The surface this nanobody covers, on a TIR domain-containing protein from Nitrosomonas, is built around a loop flanked by helices and a strand. It offers aromatic side chains to lie against, exposed backbone for hydrogen bonds, and charges of both signs.

Target sequence: MATKLFLSHAHDEAEFALKFADWLEVAFSRSVEVICTSRPSHRIGSGHMVTTGIMKHLRDSKVALSLLTPHGVSNPWLFYEMGAAHALELVFIPCLARGSRFSDLPPQAWEYQGAELYSDADLAKFVRDLAHILKLECPKMIHAKAILGILSSEAV

Starting nanobody: QVQLQESGGGLVQAGGSLRLSCAASGSTSSIYITGWYRQAPGKEREQVAGINSYGSTRYADSVKGRFTISRDNDTVYLQMNSLKPEDTAVYYCAAILLYTSGSGDRAKYWGQGTQVTVSS

The predicted pose of the binder on its target:
């Protein structure tokens, strides 16, 4: 049975988020299922976690990831996501991409381990930490080149 | 039981420098020192500098360019240069439980504090 992760993202970043989700599932040899609100069916409505289906997936997840571009770090929905993760006792990880930096996060978010996903080393640490949180074997190969170009580019 | 120990405070003249250290003792495997706060008399405790497990840093505007936070293994340092009398405060390091699940325990752990006094 696959371990569930929740991935939130800005509405206009769906294609980018799906590529990141797919990369992450491949990295863990699909022992992880990434729940992404931009996928069809019951995963609609970015930033809203009040539907019965979305809340059920969050309750079953151990980790909530928030994919944050420069637009995302200034969005008040970040506070909503942090609050929801706290209330549901999830580990919350800000994933900084496409130019966003840890220093861009509001002060309330700085104590979370915001990952700046711009290097092989930081991607490897992110995956290692995630494997540890999920009590899974750490992947030996994560195919960093497959995703770094997308994570480091400005919005295409 | 986790205990945080600050050191390196003291009396210094304006323009001088101090280096604060913070280390954790006890059951430290899940404890992550996140940075430094300070509290001057009659004021609320404020964040001075933060560092995350990726090495990314953040500074209050009032200290940017003068203070540098760093980590060496399990010890976190605050290098304070060009000190001003308004930097006079008790400095506290803070830590959290890293990647915990459970009762929503983003609880901060605080040290006892170290006094920094900057004379004019």
């Amino acid at each position: 049975m696959a371990t569930k992760l929740f991935l939130s993202h800005a509405h206009d970043e769906a294609e980018f988020a799906l590529k990141f989700a797919d990369w992450l599932e491949v990295a863990f040899s699909r022992s992880v299922e990434v729940i992404c609100t931009s996928r069809p069916s019951h995963r609609i409505g970015s930033g809203h976690m009040v539907t019965t289906g979305i809340m059920k997936h969050l309750r079953d997840s151990k980790v909530a990831l928030s994919l944050l571009t420069p637009h995302g770090v200034s969005n008040p929905w970040l506070f909503y996501e942090m609050g929801a993760a706290h209330a549901l006792e999830l580990v919350f990880i800000p994933c900084l991409a496409r130019g966003s930096r840890f220093s861009d996060l509001p002060p309330q978010a700085w104590e979370y381990q915001g990952a700046e996903l711009y290097s092989d080393a930081d991607l490897a640490k992110f995956v290692r930490d995630l494997a540890h949180i999920l009590k899974l074997e750490c992947p030996k190969m994560i195919h960093a080149k497959a995703i770094l170009g997308i994570l480091s580019s400005e919005a295409v | 039981q986790v205990q945080l120990q600050e050191s390196g405070g003291g009396l210094v003249q304006a323009g001088g420098s101090l280096r604060l250290s913070c280390a954790a003792s006890g059951s430290t495997s899940s404890i992550y020192i996140t940075g430094w706060y300070r509290q001057a008399p009659g004021k609320e405790r404020e964040q001075v500098a933060g560092i995350n497990s990726y090495g990314s840093t953040r500074y209050a505007d009032s200290v940017k360019g003068r203070f540098t936070i760093s980590r060496d293994n399990d010890t976190v340092y605050l290098q304070m240069n060009s000190l001003k009398p308004e930097d006079t405060a008790v400095y506290y390091c803070a830590a959290i439980l890293l990647y915990t699940s459970g009762s929503g325990d983003r609880a901060k752990y605080w040290g006892q504090g170290t006094q920094v006094t900057v004379s004019s």

Numbering runs sequentially along each chain, without an antibody scheme. All structures and binding effects here are predictions and may be mistaken.

At the outset, the binder's CDR2 spans target Phe102 and the helix bearing Lys125, CDR3 meets target Gln113 and Asp129, and the framework touches target Trp110 and Glu111. Each step mutates the best design so far, called the reference.

The first step changes Tyr32 to Phe in CDR1, with Tyr54 to Asp and Ser56 to Gln in CDR2, and the variant is predicted to bind far worse. No reliable pose emerges. In the reference, binder Tyr54 rests against target Gly114, Ala115, Asp122, Lys125 and Phe126, Ser56 hydrogen-bonds to target Glu116, and Tyr32 grazes target Gln113. Trading a broad ring for an acid near target Asp122 is a plausible cause, though not an isolated one.

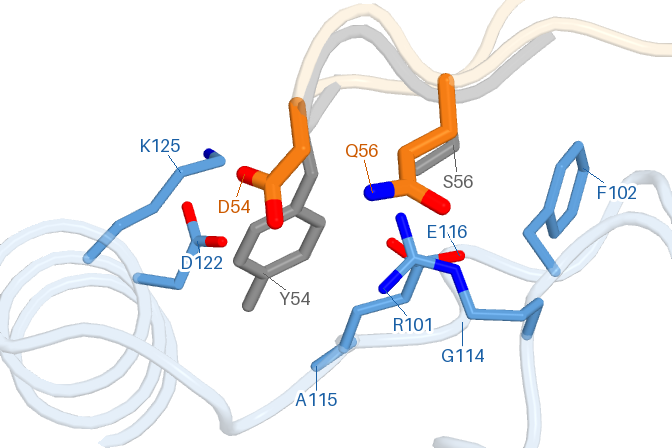
Tyr54 to Asp and Ser56 to Gln near target Phe102, Glu116 and Asp122, with old side chains gray, new ones orange and target residues blue. Dashes in these pictures mark polar contacts in a single prediction; a bond that most other predictions lack is treated as absent in the text.

With Leu98 to Lys and Gly102 to Arg, both in CDR3, the nanobody is predicted to bind far better. Lys98 keeps the leucine's contact with target Gln113 and adds a salt bridge to target Asp129. Arg102 reaches target Lys62, Val63 and Leu134, where glycine had no side chain to offer. The pose also shifts, bringing binder Tyr32 against target Tyr112 and binder Ile33 against target Trp110. Either mutation could be responsible, and both enter the reference.

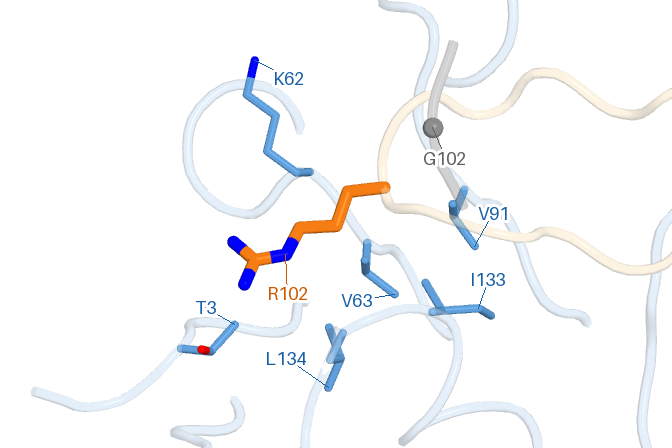
Gly102 to Arg beside target Lys62, Val63 and Leu134.

Next, Asn52 to Tyr in CDR2 accompanies Arg102 to Pro. Predicted binding is far worse, and the complex cannot be placed with confidence. Tyrosine may crowd the spot where Asn52 meets target Phe102, while proline removes the arginine's reach and constrains CDR3.

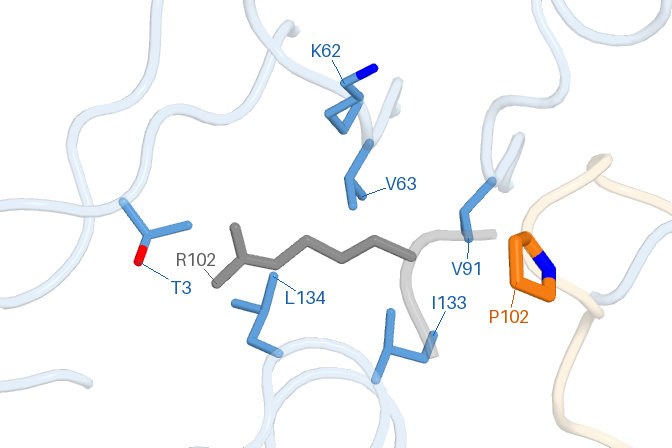
Arg102 to Pro, overlaid on the reference pose near target Lys62, Val63 and Leu134.

Combining Tyr32 to His, Ser56 to Thr and Arg102 to Asn gives a design predicted to bind far worse. His32 bonds to the target backbone at Tyr112 instead of Gly114, Thr56 moves from target Phe102 to Trp110, and Asn102 exchanges packing for backbone hydrogen bonds. The new bonds apparently fail to offset the losses, which include framework contacts from Tyr37 to target Glu111 and from Gln47 to target Trp110.

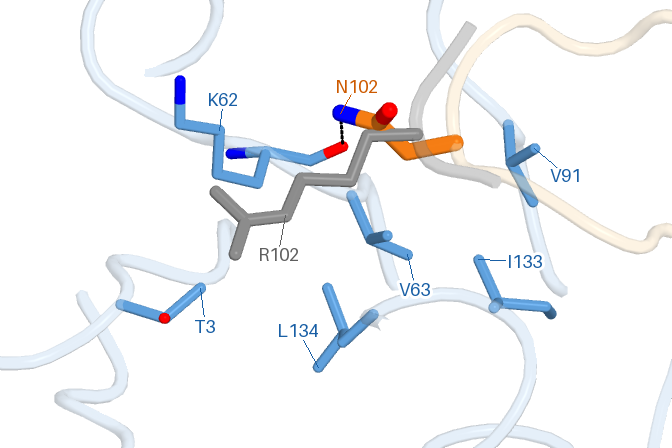
Arg102 to Asn beside target Lys62, Ile133 and Leu134.

Tyr54 to Asn, made alone, is predicted to bind worse. The tyrosine in this reference spans target Phe102, Ala115, Glu116, Asp122 and Lys125, whereas asparagine retains only Phe102. Binder Lys98 also loses its salt bridge. The site seems to favor a large ring that can touch loop and helix at once.

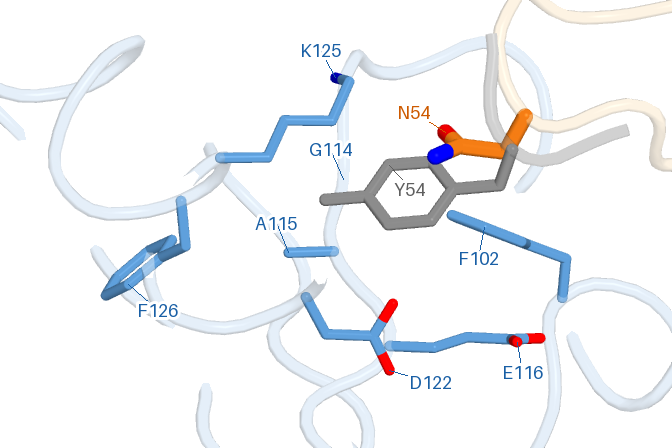
Tyr54 to Asn among target Phe102, Ala115, Asp122 and Lys125.

When Asn52 to Phe joins the CDR3 mutations Tyr99 to Leu and Arg106 to Leu, the nanobody is predicted to bind far worse. It has no dependable pose, so only the old contacts offer clues. Asn52 touches target Phe102; Tyr99 lies against target Val91, Gln113 and Ile133 and bonds to the backbone of Phe92; Arg106 bonds to the backbone of target Glu111. Leucine side chains can make neither bond, which may contribute.

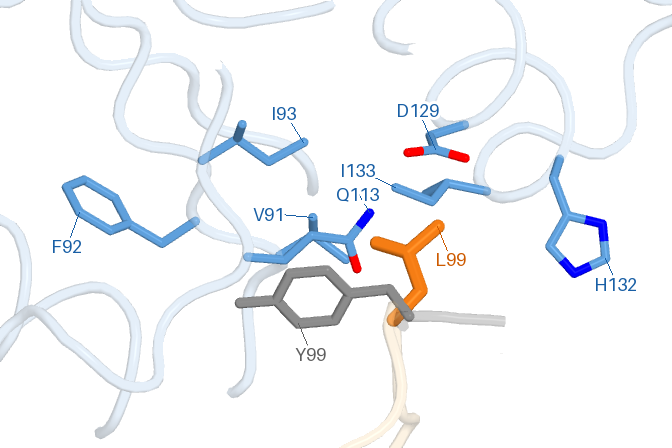
Tyr99 to Leu, overlaid on the reference pose near target Val91, Phe92 and Ile133.

A step bringing together Arg58 to Gly in CDR2 with Ser101 to Pro and Asp105 to Ser in CDR3 yields better predicted binding. Gly58 gives up the arginine's bonds to the target backbone and most of its contact with target Trp110. Pro101, however, settles against target His132 and Lys135, where serine made only glancing contact. Binder position 105 has no steady partner before or after. The pose shifts, perhaps helped by less bulk in CDR2 and a stiffer CDR3, and all three mutations are carried forward.

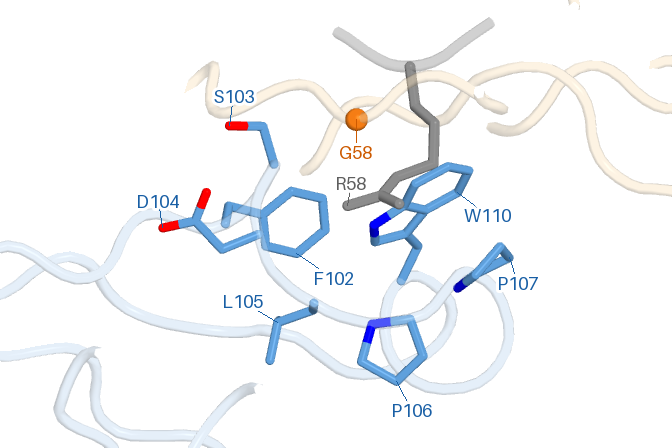
Arg58 to Gly beside target Phe102, Ser103 and Trp110.

Tyr54 to Lys, Gly58 to Leu and Pro101 to Phe together are predicted to bind far worse, with no trustworthy pose. Lysine replaces a ring that packs along the target helix and bonds to its Phe126 backbone, and it would put positive charge near target Lys125. Added bulk at the other two positions may also interfere.

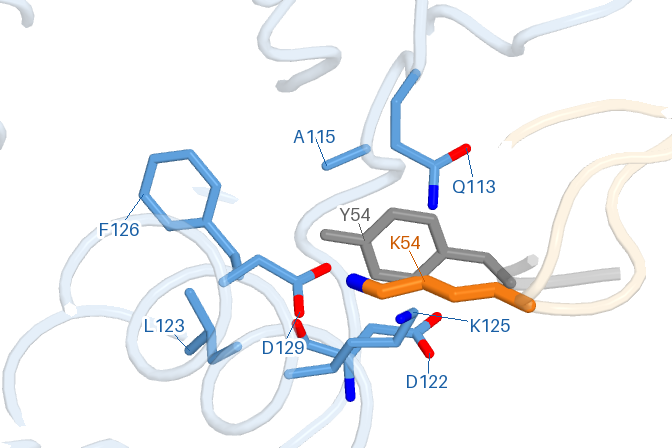
Tyr54 to Lys, overlaid on the reference pose near target Asp122, Lys125 and Phe126.

After Asn52 to Asp and Arg106 to Lys, predicted binding is far worse. In a shifted pose, Asp52 touches target Phe102 and lacks the asparagine's bond to the backbone of target Gly114. Lys106 keeps the arginine's charge but loses its hold on target Glu111 and Tyr112. Both mutations alter hydrogen-bond donors, suggesting that similar size or charge is not enough along this target loop.

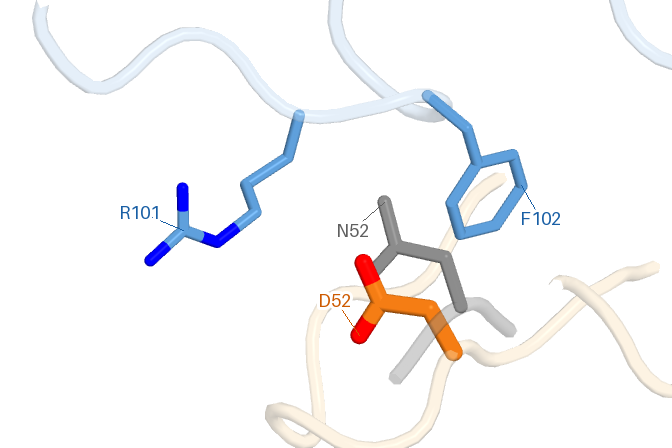
Asn52 to Asp near target Arg101 and Phe102.

The variant carrying Tyr32 to Arg, Gly58 to His and Pro101 to Leu is predicted to bind far worse. It replaces the ring that meets target Gln113 and the proline that meets target His132 and Lys135, and adds bulk near target Trp110. Without a reliable pose, the cause stays open.

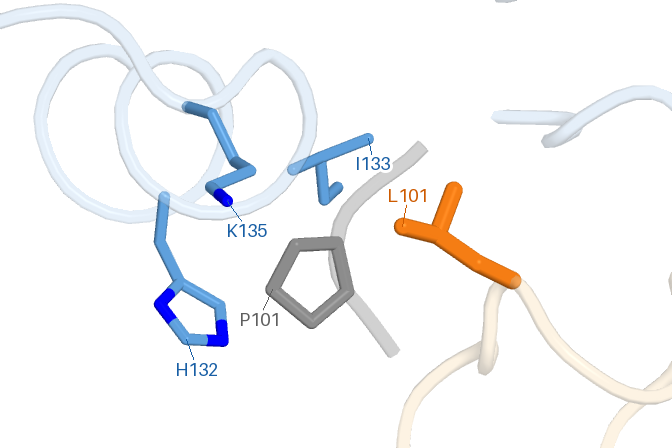
Pro101 to Leu, overlaid on the reference pose near target His132, Ile133 and Lys135.

Ser53 to Asp, a single CDR2 mutation, is predicted to bind better. Serine hydrogen-bonds to target Gln113 and Lys125; aspartate forms a salt bridge with that lysine, despite the like charge of target Asp129 nearby. Binder Tyr32 also gains bonds to the target backbone at Tyr112 and Gly114, as binder Asn52 releases that loop. The benefit may come from this rearrangement as well as from the charge pair. Asp53 joins the reference.

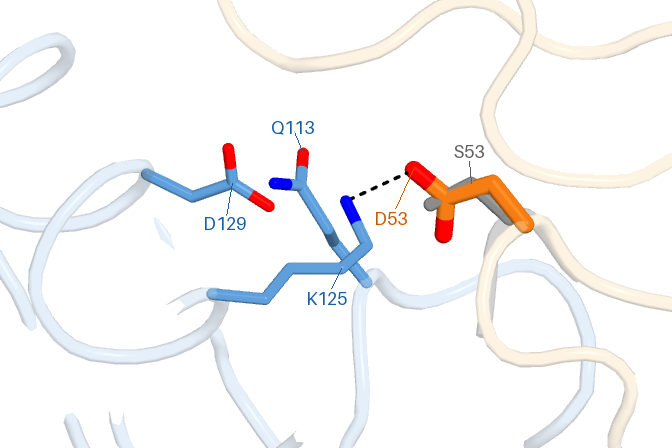
Ser53 to Asp beside target Gln113, Lys125 and Asp129.

Within CDR3, Ile96 to Asn, Pro101 to Gly and Arg106 to Gly lead to worse predicted binding. Side-chain packing against target Glu111, His132, Lys135 and Tyr112 fades at these positions, although Gly106 bonds to Glu111 through its own backbone. The pose shifts, and the two glycines may leave the loop too flexible.

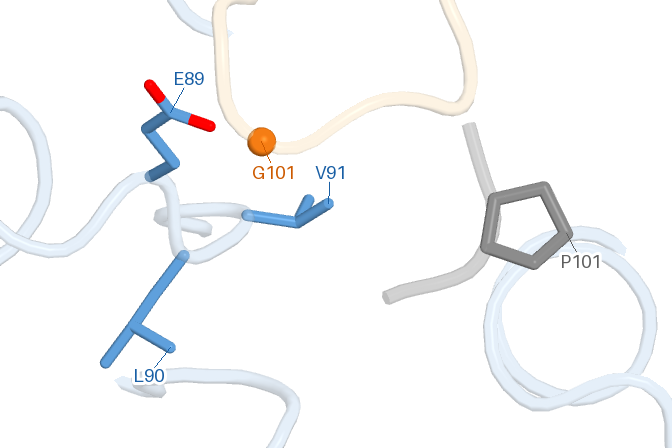
Pro101 to Gly near target Glu89, Leu90 and Val91.

Changing only the binder's Ser103 to Leu, also in CDR3, produces a design predicted to bind worse. Serine merely brushes target Val91, and leucine gains packing against target Glu89. Yet the pose moves and binder Tyr32 loses its bonds to the target backbone, so the local gain appears to cost more elsewhere.

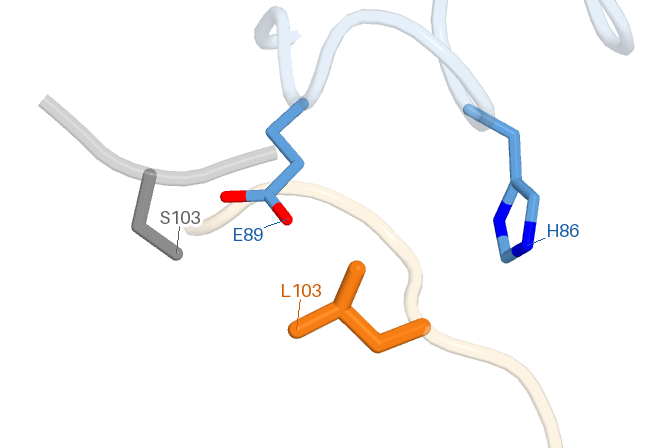
Binder Ser103 to Leu near target His86 and Glu89.

With Ile33 to Leu in CDR1, Asp53 to Asn and Pro101 to Ala, the nanobody is predicted to bind about as well as the reference, which is retained. Leu33 stays on target Trp110, trading Phe102 for Glu111. Asn53 touches target Lys125 without a salt bridge, and Ala101 makes little contact. New contacts from binder Thr100 and Arg102 may compensate; in this combination, neither the charge nor the proline seems indispensable.

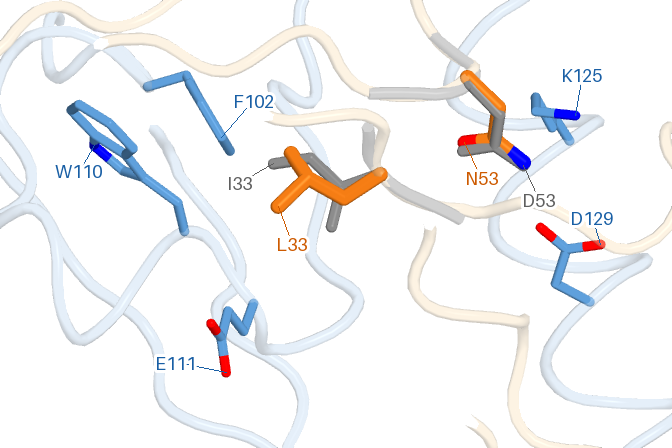
Ile33 to Leu and Asp53 to Asn with target Phe102, Trp110, Glu111 and Lys125.

Asp53 to Phe and Tyr59 to Phe, both in CDR2, make predicted binding far worse. Phe53 loses target Lys125 and finds no steady partner, while binder position 59 only skims target Trp110 with either ring. The contacts point toward position 53, where a nonpolar ring would poorly suit the charged surroundings, but the two effects are not separated.

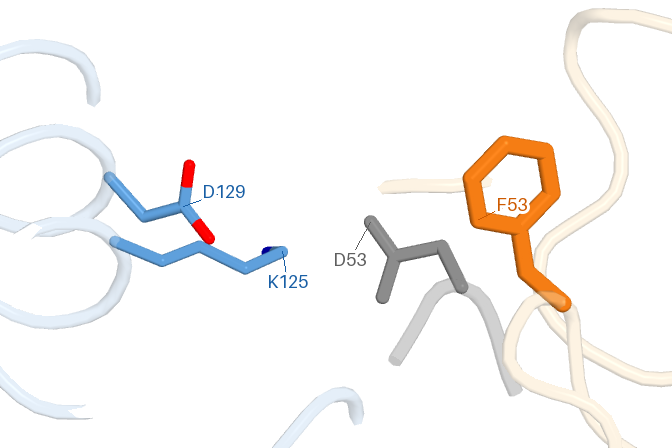
Asp53 to Phe near target Lys125 and Asp129.

A design with Ile33 to Ser, Thr57 to Val in CDR2 and Tyr99 to Phe is predicted to bind far worse. Ser33 gives up most of the isoleucine's contact with target Phe102 and Trp110, while binder position 57 stays peripheral. Phe99 keeps target Gln113 and Ile133 but, lacking the hydroxyl, loses the bond to the backbone of target Phe92, along with packing there and at Val91. Either loss could matter.

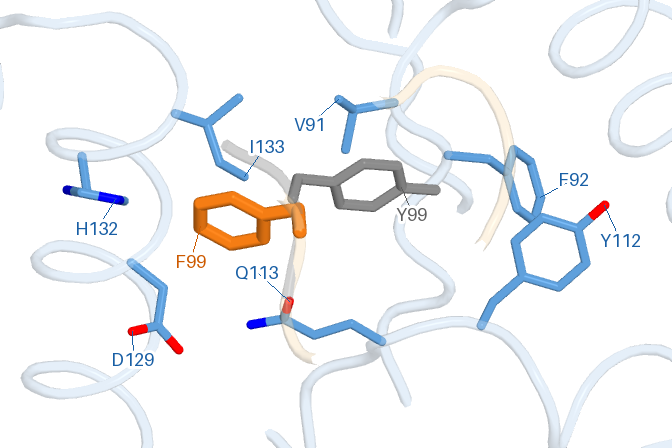
Tyr99 to Phe among target Val91, Phe92, Gln113 and Ile133.

The best design overall is the reference established by Ser53 to Asp. It also carries Arg58 to Gly, Leu98 to Lys, Ser101 to Pro, Gly102 to Arg and Asp105 to Ser. Its interface is modelled with confidence, and it is predicted to bind far better than the starting nanobody.

Final sequence: QVQLQESGGGLVQAGGSLRLSCAASGSTSSIYITGWYRQAPGKEREQVAGINDYGSTGYADSVKGRFTISRDNDTVYLQMNSLKPEDTAVYYCAAILKYTPRSGSRAKYWGQGTQVTVSS

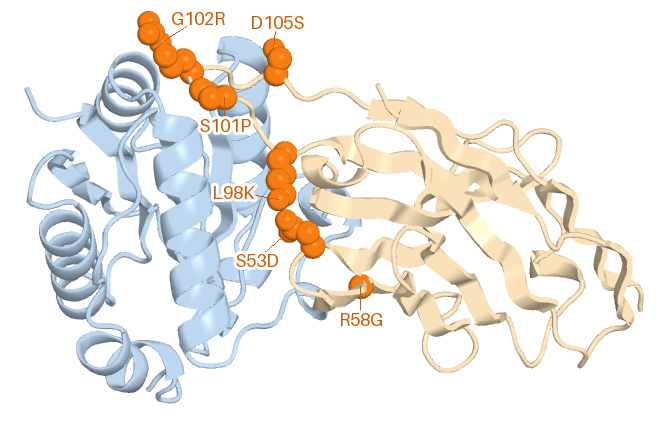
The whole final complex, with the target pale blue, the binder pale orange and side chains that differ from the start as orange spheres.

The predictions favor a binder that pairs aromatic packing with hydrogen bonds to this target's backbone. Tyrosines at binder positions 32, 54 and 99 do both, although only Tyr54 is tested alone. An aliphatic side chain at binder position 33 covers target Trp110 alongside framework Gln47, while binder Tyr37, Ile96, Arg106 and Lys108 surround target Glu111. Binder position 53 suits a small polar residue, notably aspartate, facing target Lys125.

In CDR3, Lys98 and Arg102 are favored as a pair, though their partners change: in the final model Lys98 lies against target Gln113 without its earlier salt bridge, and Arg102 meets target Ile133 and Lys135. Binder Gly58, Pro101 and Ser105 are likewise supported as a group. The predictions discourage shrinking binder Tyr54 or placing leucine at position 103. With less certainty, since the mutations come in combinations, they also discourage bulky residues at binder positions 52, 53 and 101, and replacing the side chains that bond to the target backbone in the final model.